The target was the DUF3301 domain-containing protein.

Target sequence: MTLGTLFWLFVAGFAIWYWWRAKAIKDSVLQAAKRYCKSMDVMLLDDAVFLRGLWFKRDDQGRLRVWRRFLFDFTSTGEERYTGRIIMLGQRIQHMELEPHRLP

Starting minibinder sequence: SEEIEYLTMATLLLKFLLFLTKEQIVDNREFMLNVKEEIAELEKEGKPKNIEIIKELKEDLASYEKKDAALEAMAKITEEMIAYNEEEIKKLQ

A model of the two together, with the target as the first chain:
Amino acid sequence: MTLGTLFWLFVAGFAIWYWWRAKAIKDSVLQAAKRYCKSMDVMLLDDAVFLRGLWFKRDDQGRLRVWRRFLFDFTSTGEERYTGRIIMLGQRIQHMELEPHRLP
Amino acid sequence: SEEIEYLTMATLLLKFLLFLTKEQIVDNREFMLNVKEEIAELEKEGKPKNIEIIKELKEDLASYEKKDAALEAMAKITEEMIAYNEEEIKKLQ
């Protein structure tokens, strides 16, 4: 086994790990969005969230963490599409909000 | 010498795997804390509709706890394999 082969195994392992970590975060945000929409009596559309912002910020303990903004679509009446957002710092949800919408 | 090279490469890959496994444990426990905080906030709010949401969150928490146990077991096995390989390398030197 050559040194080049070992290097590419590390690269492949890291890529798989990175993908798995990104998927875990997105899955967590999706479940939070579903629960939030349910609590607000609105319906999550497309069963999906989308990453639309990425930054670095310090948490309450001073540790540098990745800041993420996720967007999702929802409807209150079934005829209109509105946007909500979820802000994450690391794996912790900081903020969830819905844009103003018609009540059913 | 060839055996030493094989064991050295296998040990490096195991140490890399251990590093990744330990990072997943940290991530998983942060997710668990987030769920526990959400449950606590919903219980403090006390609304009747929160009961079903809390039940779903507790089911998620149980799933994360199972993952935590599996990751800890994987880390332990990986550490044992590293220790075994390092001892074998010592015997061959």
């Amino acid at each position: 086994m050559t040194l080049g082969t070992l290097f590419w195994l590390f690269v492949a392992g890291f890529a798989i790990w990175y993908w798995w970590r990104a998927k875990a975060i997105k899955d967590s945000v999706l479940q939070a969005a579903k629960r939030y929409c349910k609590s607000m009596d609105v319906m999550l559309l497309d069963d999906a969230v989308f990453l639309r912002g990425l930054w670095f910020k310090r948490d309450d303990q001073g540790r540098l963490r990745v800041w993420r903004r996720f967007l999702f679509d929802f409807t209150s009446t079934g005829e209109e599409r509105y946007t909500g957002r979820i802000i994450m710092l690391g794996q912790r949800i900081q903020h969830m909000e819905l844009e103003p919408h018609r009540l059913p | 010498s060839e055996e030493i090279e094989y064991l050295t490469m296998a040990t490096l890959l195991l140490k890399f795997l251990l590093f990744l496994t330990k990072e997943q444990i940290v991530d998983n426990r942060e997710f668990m804390l987030n769920v526990k905080e959400e449950i606590a906030e919903l219980e403090k709010e006390g609304k009747p509709k929160n009961i079903e949401i809390i039940k779903e969150l507790k089911e998620d928490l149980a799933s994360y706890e199972k993952k935590d146990a599996a990751l800890e077991a994987m880390a332990k096995i990986t550490e044992e394999m590293i220790a075994y390989n390092e001892e074998e390398i010592k015997k061959l030197q």

All structures and effects on binding described here were computed predictions, not measurements.

## Mutant E56W

Glu56, in the binder's second helix, was changed to tryptophan. Its contacts were unknown, because the starting design could not be placed reliably on the target. The mutant was predicted to bind less strongly than this parent sequence. Its placement was also uncertain, leaving no structural explanation, and it was set aside.

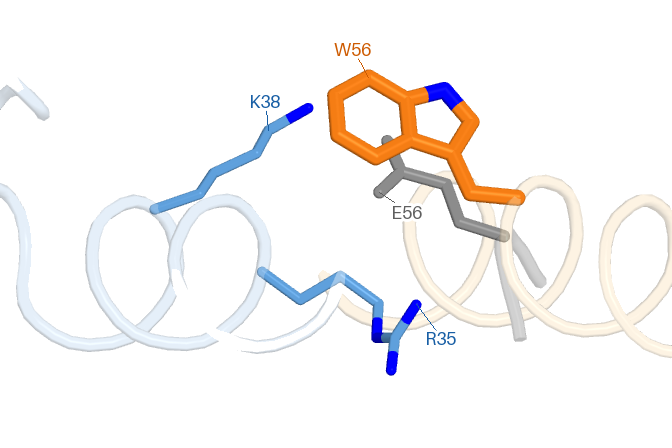
E56W is shown with target Arg35 and Lys38, with the old side chain in gray, the new one in orange and target residues in blue. In every panel, a dashed line is a polar contact in that particular model; the text goes by what most predictions agree on, which may be fewer bonds.

## Mutant Q24T

Gln24, in the binder's first helix, likewise had no assignable partner when threonine replaced it. The computed outcome was strongly positive for binding. The binder now took a defined position, with Thr24 hydrogen-bonded to target Trp17, suggesting that a short polar side chain fitted beside the indole ring. This mutant became the parent sequence.

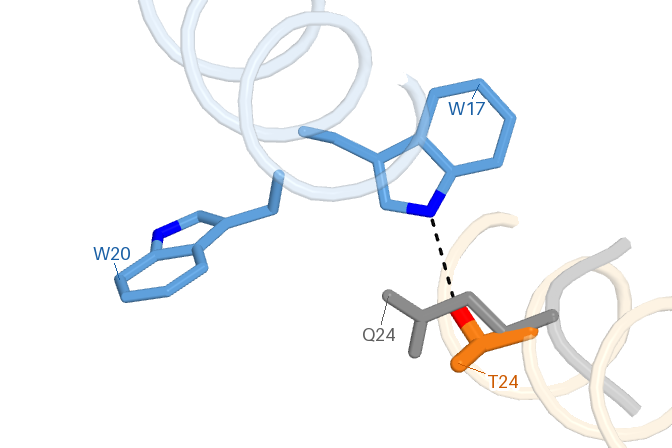
Q24T is shown with target Trp17 and Trp20.

## Mutant E52K

Binder Glu52, in the second helix, formed a salt bridge with target Lys38 before lysine reversed its charge. The predicted effect was neutral, and the mutation was not kept. Lys52 found no lasting partner, while binder Glu30 gained a salt bridge to target Arg92 that may have offset the loss.

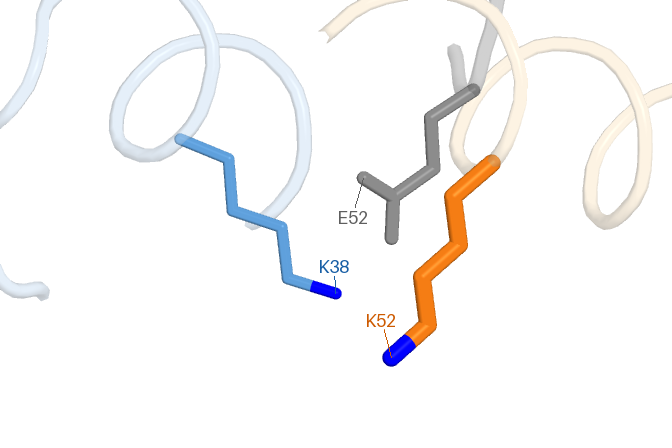
E52K is shown with target Lys38.

## Mutant T24W

Tryptophan replaced binder Thr24, the hydrogen-bond partner of target Trp17. The prediction for binding was strongly unfavorable. Trp24 lay against target Trp20 and lacked the bond to Trp17. Together with the glutamine result, this suggested that the site needed a compact polar residue, and threonine stayed.

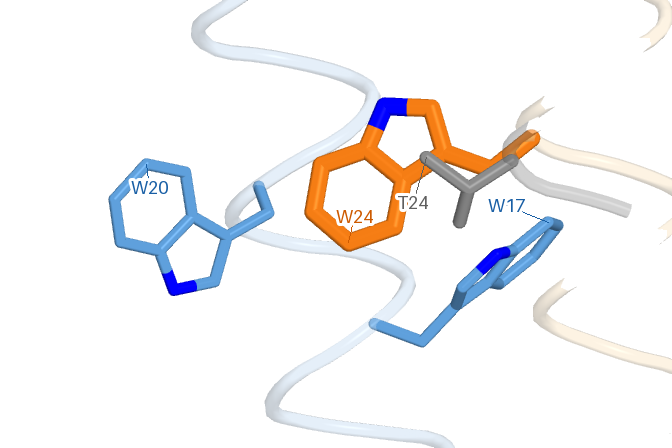
T24W is shown with target Trp17 and Trp20.

## Mutant M9I

Met9, early in the binder's first helix, rested against target Met1 and was changed to isoleucine. The modelled mutant engaged the target about as strongly as the parent sequence, which was retained. Ile9 only grazed target Met1 and Leu6. Elsewhere, binder Ile53 met target Arg35 and binder Glu52 lost its salt bridge, changes that may have balanced out.

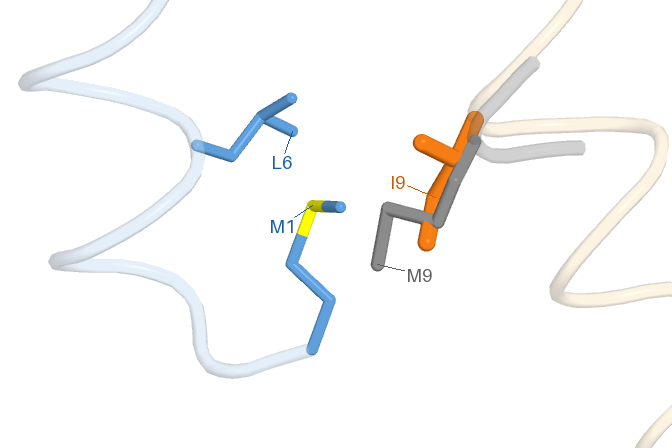
M9I is shown with target Met1 and Leu6.

## Mutant K36I

Lys36, in the binder's first helix, had no persistent target contact and was replaced by isoleucine. The mutant was predicted to bind more strongly and became the parent sequence. Ile36 had no regular partner either, but binder Asn34 now lay against target Ile93 and hydrogen-bonded to its backbone, while binder Glu52 lost its salt bridge to target Lys38. The benefit was presumably indirect, perhaps through the seating of the helix.

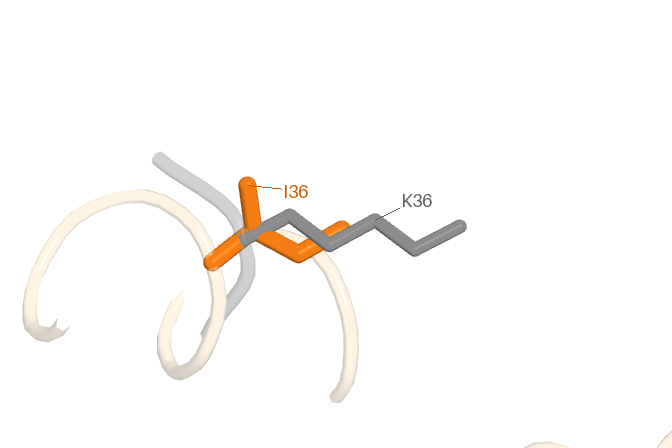
K36I is shown with no target residue near enough to draw.

## Mutant M9Q

Binder Met9, which touched target Leu3 in the new parent sequence, was changed to glutamine. Computed binding was essentially flat, and methionine stayed. Gln9 lay against target Met1 and hydrogen-bonded to its backbone. As with isoleucine, this end of the interface appeared tolerant of different chemistry.

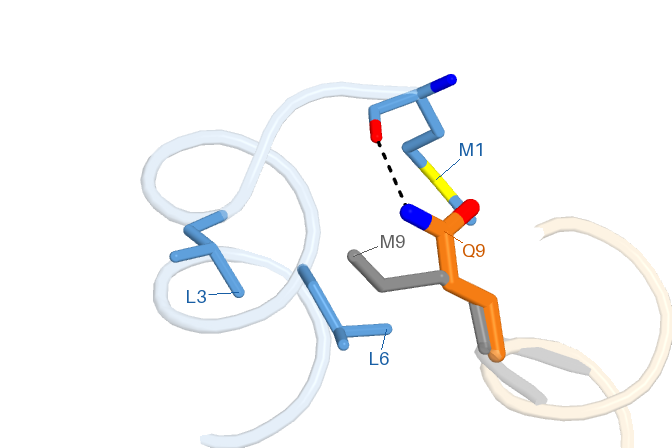
M9Q is shown with target Met1, Leu3 and Leu6.

## Mutant D27Q

Glutamine replaced Asp27 of the binder's first helix, which formed a salt bridge with target Arg21 and a hydrogen bond with target Gln91. The predicted effect was unfavorable, and the mutation was dropped. Gln27 still bonded to Gln91 and reached the Arg21 backbone, but its neutral amide could not preserve the charge pair, a likely cause of the decline. Binder Met9 and Asn34 also lost packing against target Leu3 and Ile93, respectively.

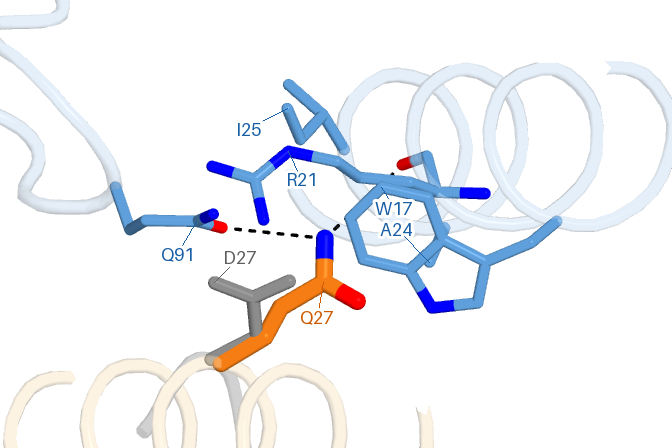
D27Q is shown with target Trp17, Arg21, Ala24, Ile25 and Gln91.

## Mutant L57A

Leu57, in the binder's second helix, lay against target Arg35 and was shortened to alanine. The prediction for binding was strongly favorable. Ala57 still touched Arg35, and binder Glu56 gained contact with target Lys38. Removing bulk may have let the helix settle more comfortably against these long side chains. This mutant became the parent sequence.

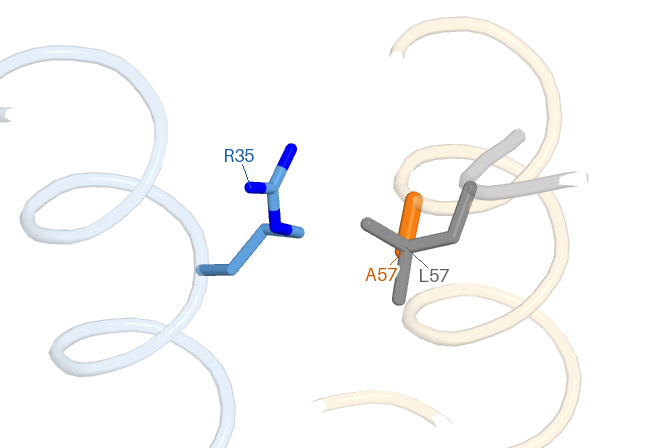
L57A is shown with target Arg35.

## Mutant L13Q

Leu13, in the binder's first helix, sat among target Leu6, Leu9 and Phe10 and was changed to glutamine. The modelled mutant engaged the target about as strongly as the parent sequence and was not kept. Gln13 lost Leu9, and binder Phe16 lost target Gly13. The remaining contacts with Leu6 and Phe10, possibly through glutamine's methylene groups, apparently sufficed.

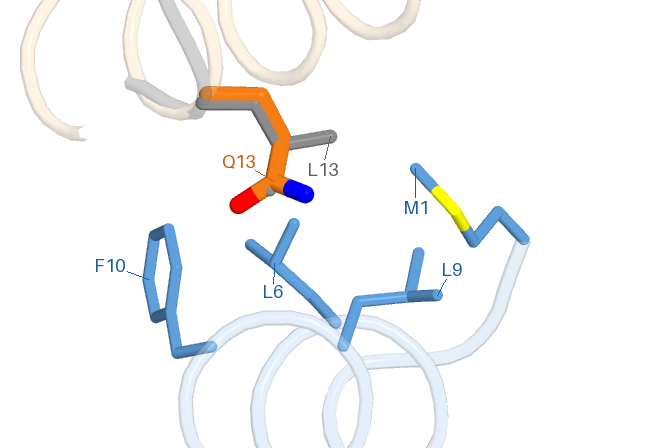
L13Q is shown with target Met1, Leu6, Leu9 and Phe10.

## Mutant N34E

Glutamate replaced Asn34 of the binder's first helix, which hydrogen-bonded to target Arg92 and the backbone of target Gln91 and Ile93. The mutant was predicted to bind less strongly and was set aside. Glu34 formed a salt bridge with Arg92 and kept the Ile93 bond, but lost the bond to Gln91, plausibly because a carboxylate cannot donate hydrogen bonds as an amide does. Binder Asp27 and Glu30 also lost packing against Gln91 and Arg92, respectively.

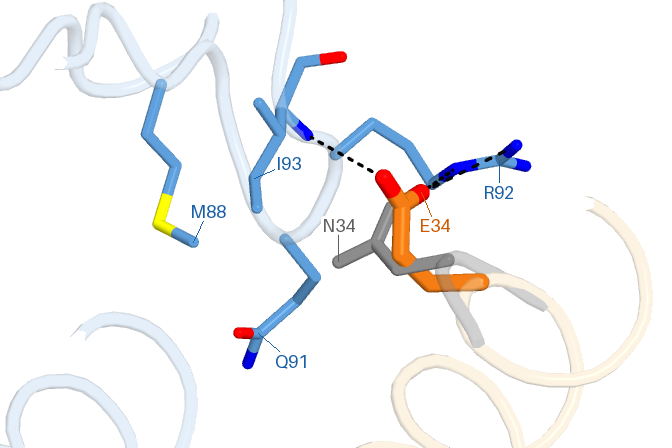
N34E is shown with target Met88, Gln91, Arg92 and Ile93.

## Mutant K49R

Arginine replaced Lys49 of the binder's second helix, which bonded to the backbone of target Ser39 and paired with target Asp41. Computed binding was about level with the parent sequence, so lysine stayed. Arg49 kept only the Ser39 bond, suggesting that the salt bridge was dispensable. The backbone of binder Leu20 gained a hydrogen bond to target Trp17, while binder Glu56 lost packing against target Lys38.

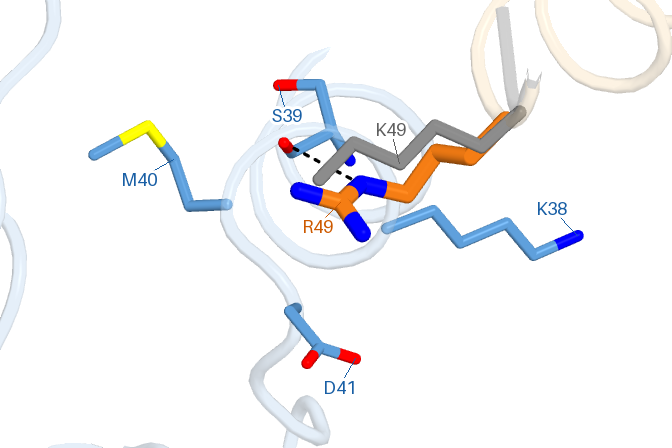
K49R is shown with target Lys38, Ser39, Met40 and Asp41.

## Mutant E37D

Glu37, in the binder's first helix, formed a salt bridge with target Arg92 and was shortened to aspartate. The predicted effect was neutral, and the parent sequence stood. Asp37 made the same bridge, probably because the flexible arginine could accommodate either length.

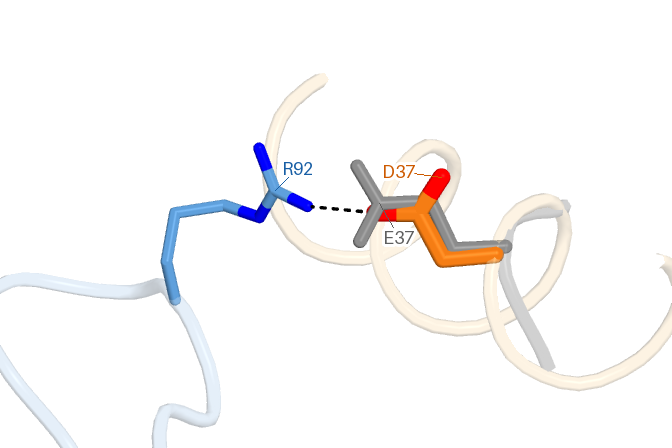
E37D is shown with target Arg92.

## Mutant N34I

Binder Asn34, with its hydrogen bonds to target Gln91, Arg92 and Ile93, was changed to isoleucine. The prediction was strongly unfavorable, and asparagine stayed. Ile34 merely brushed target Ser28, Gln91 and Ile93, and binder Asp27 and Glu30 again lost packing. Glutamate had preserved some of the hydrogen bonding and isoleucine preserved none, which may explain the larger penalty.

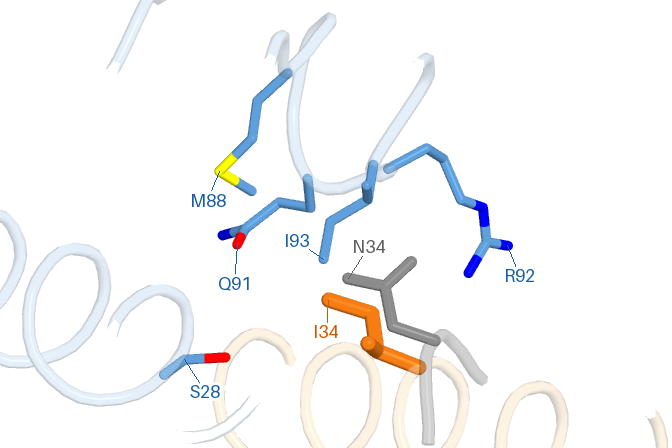
N34I is shown with target Ser28, Met88, Gln91, Arg92 and Ile93.

## Mutant K49H

Histidine replaced binder Lys49, the partner of target Ser39 and Asp41. The modelled mutant engaged the target about as strongly as the parent sequence and was not adopted. Like arginine, His49 kept the Ser39 backbone bond without the salt bridge, again implying that the charge pair added little.

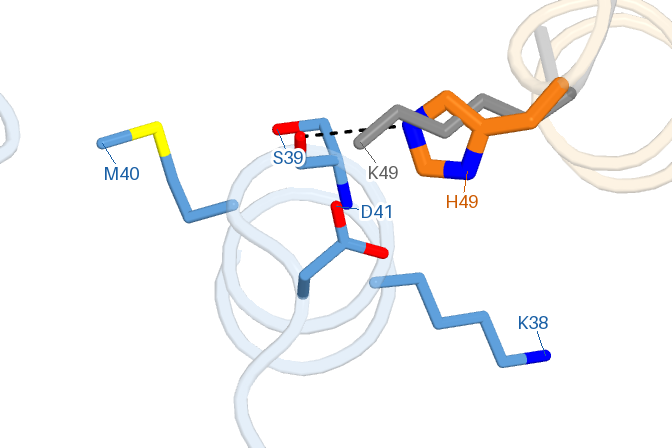
K49H is shown with target Lys38, Ser39, Met40 and Asp41.

## Mutant F31D

Phe31, in the binder's first helix, covered target Ala24, Ile25, Ser28 and Gln91 and was changed to aspartate. The mutant was predicted to bind less strongly and was dropped. Asp31 touched only Gln91, gaining a hydrogen bond to it as binder Asp27 lost its own. A small charged group was probably a poor substitute for a ring on this partly nonpolar surface.

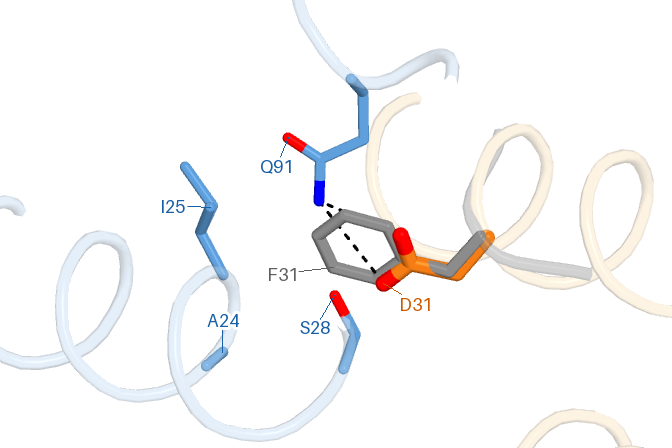
F31D is shown with target Ala24, Ile25, Ser28 and Gln91.

## Mutant F16Y

Tyrosine replaced Phe16 of the binder's first helix, which lay against target Phe10, Gly13 and Phe14. The computed outcome was flat for binding, and phenylalanine stayed. Tyr16 remained against Phe10 and hydrogen-bonded to the backbone of Phe10 and Phe14, apparently an even trade of packing for polar contacts.

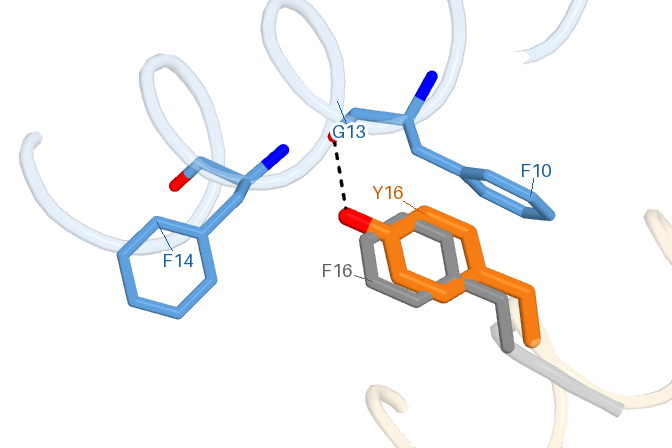
F16Y is shown with target Phe10, Gly13 and Phe14.

## Mutant F31Y

Binder Phe31, spanning target Ala24, Ile25, Ser28 and Gln91, was changed to tyrosine. The predicted effect was neutral, and the mutation was not kept. Tyr31 covered the same residues, although binder Asp27 lost its hydrogen bond to Gln91. That bond had also been lost in F31D, so the missing ring was the likelier cause of that mutant's decline.

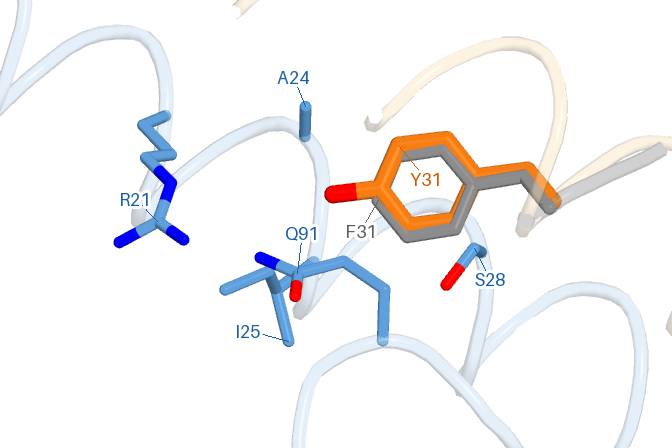
F31Y is shown with target Arg21, Ala24, Ile25, Ser28 and Gln91.

## The resulting design and the target's preferences

The best design of the series carried Q24T, K36I and L57A. It had a well-defined modelled interface and was predicted to bind far better than the start.

Final sequence: SEEIEYLTMATLLLKFLLFLTKETIVDNREFMLNVIEEIAELEKEGKPKNIEIIKEAKEDLASYEKKDAALEAMAKITEEMIAYNEEEIKKLQ

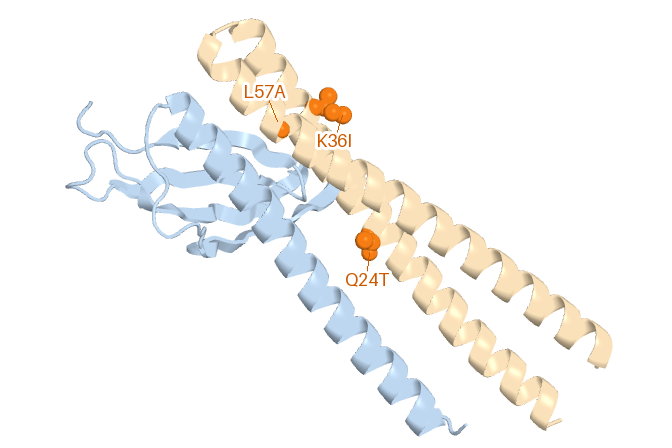
The final complex is shown with the target in pale blue, the binder in pale orange and the side chains that differ from the start as orange spheres.

The predictions favored a binder whose first helix carried a small polar residue at position 24 for target Trp17, a carboxylate at 27 for target Arg21, an aromatic ring at 31 over target Ala24, Ile25 and Ser28, and asparagine at 34 for the target backbone at Gln91 and Ile93. They also preferred alanine to leucine at binder position 57, opposite target Arg35, and isoleucine to lysine at 36, away from direct contact.

Binder positions 9, 13 and 16, along the target's hydrophobic N-terminal stretch, tolerated the substitutions tried, as did the charged positions 37, 49 and 52. The changes to avoid, by these predictions, were adding bulk at 24 or 57, neutralizing the acid at 27, replacing the ring at 31 with a small acid, and giving up the amide at 34, even in exchange for a salt bridge.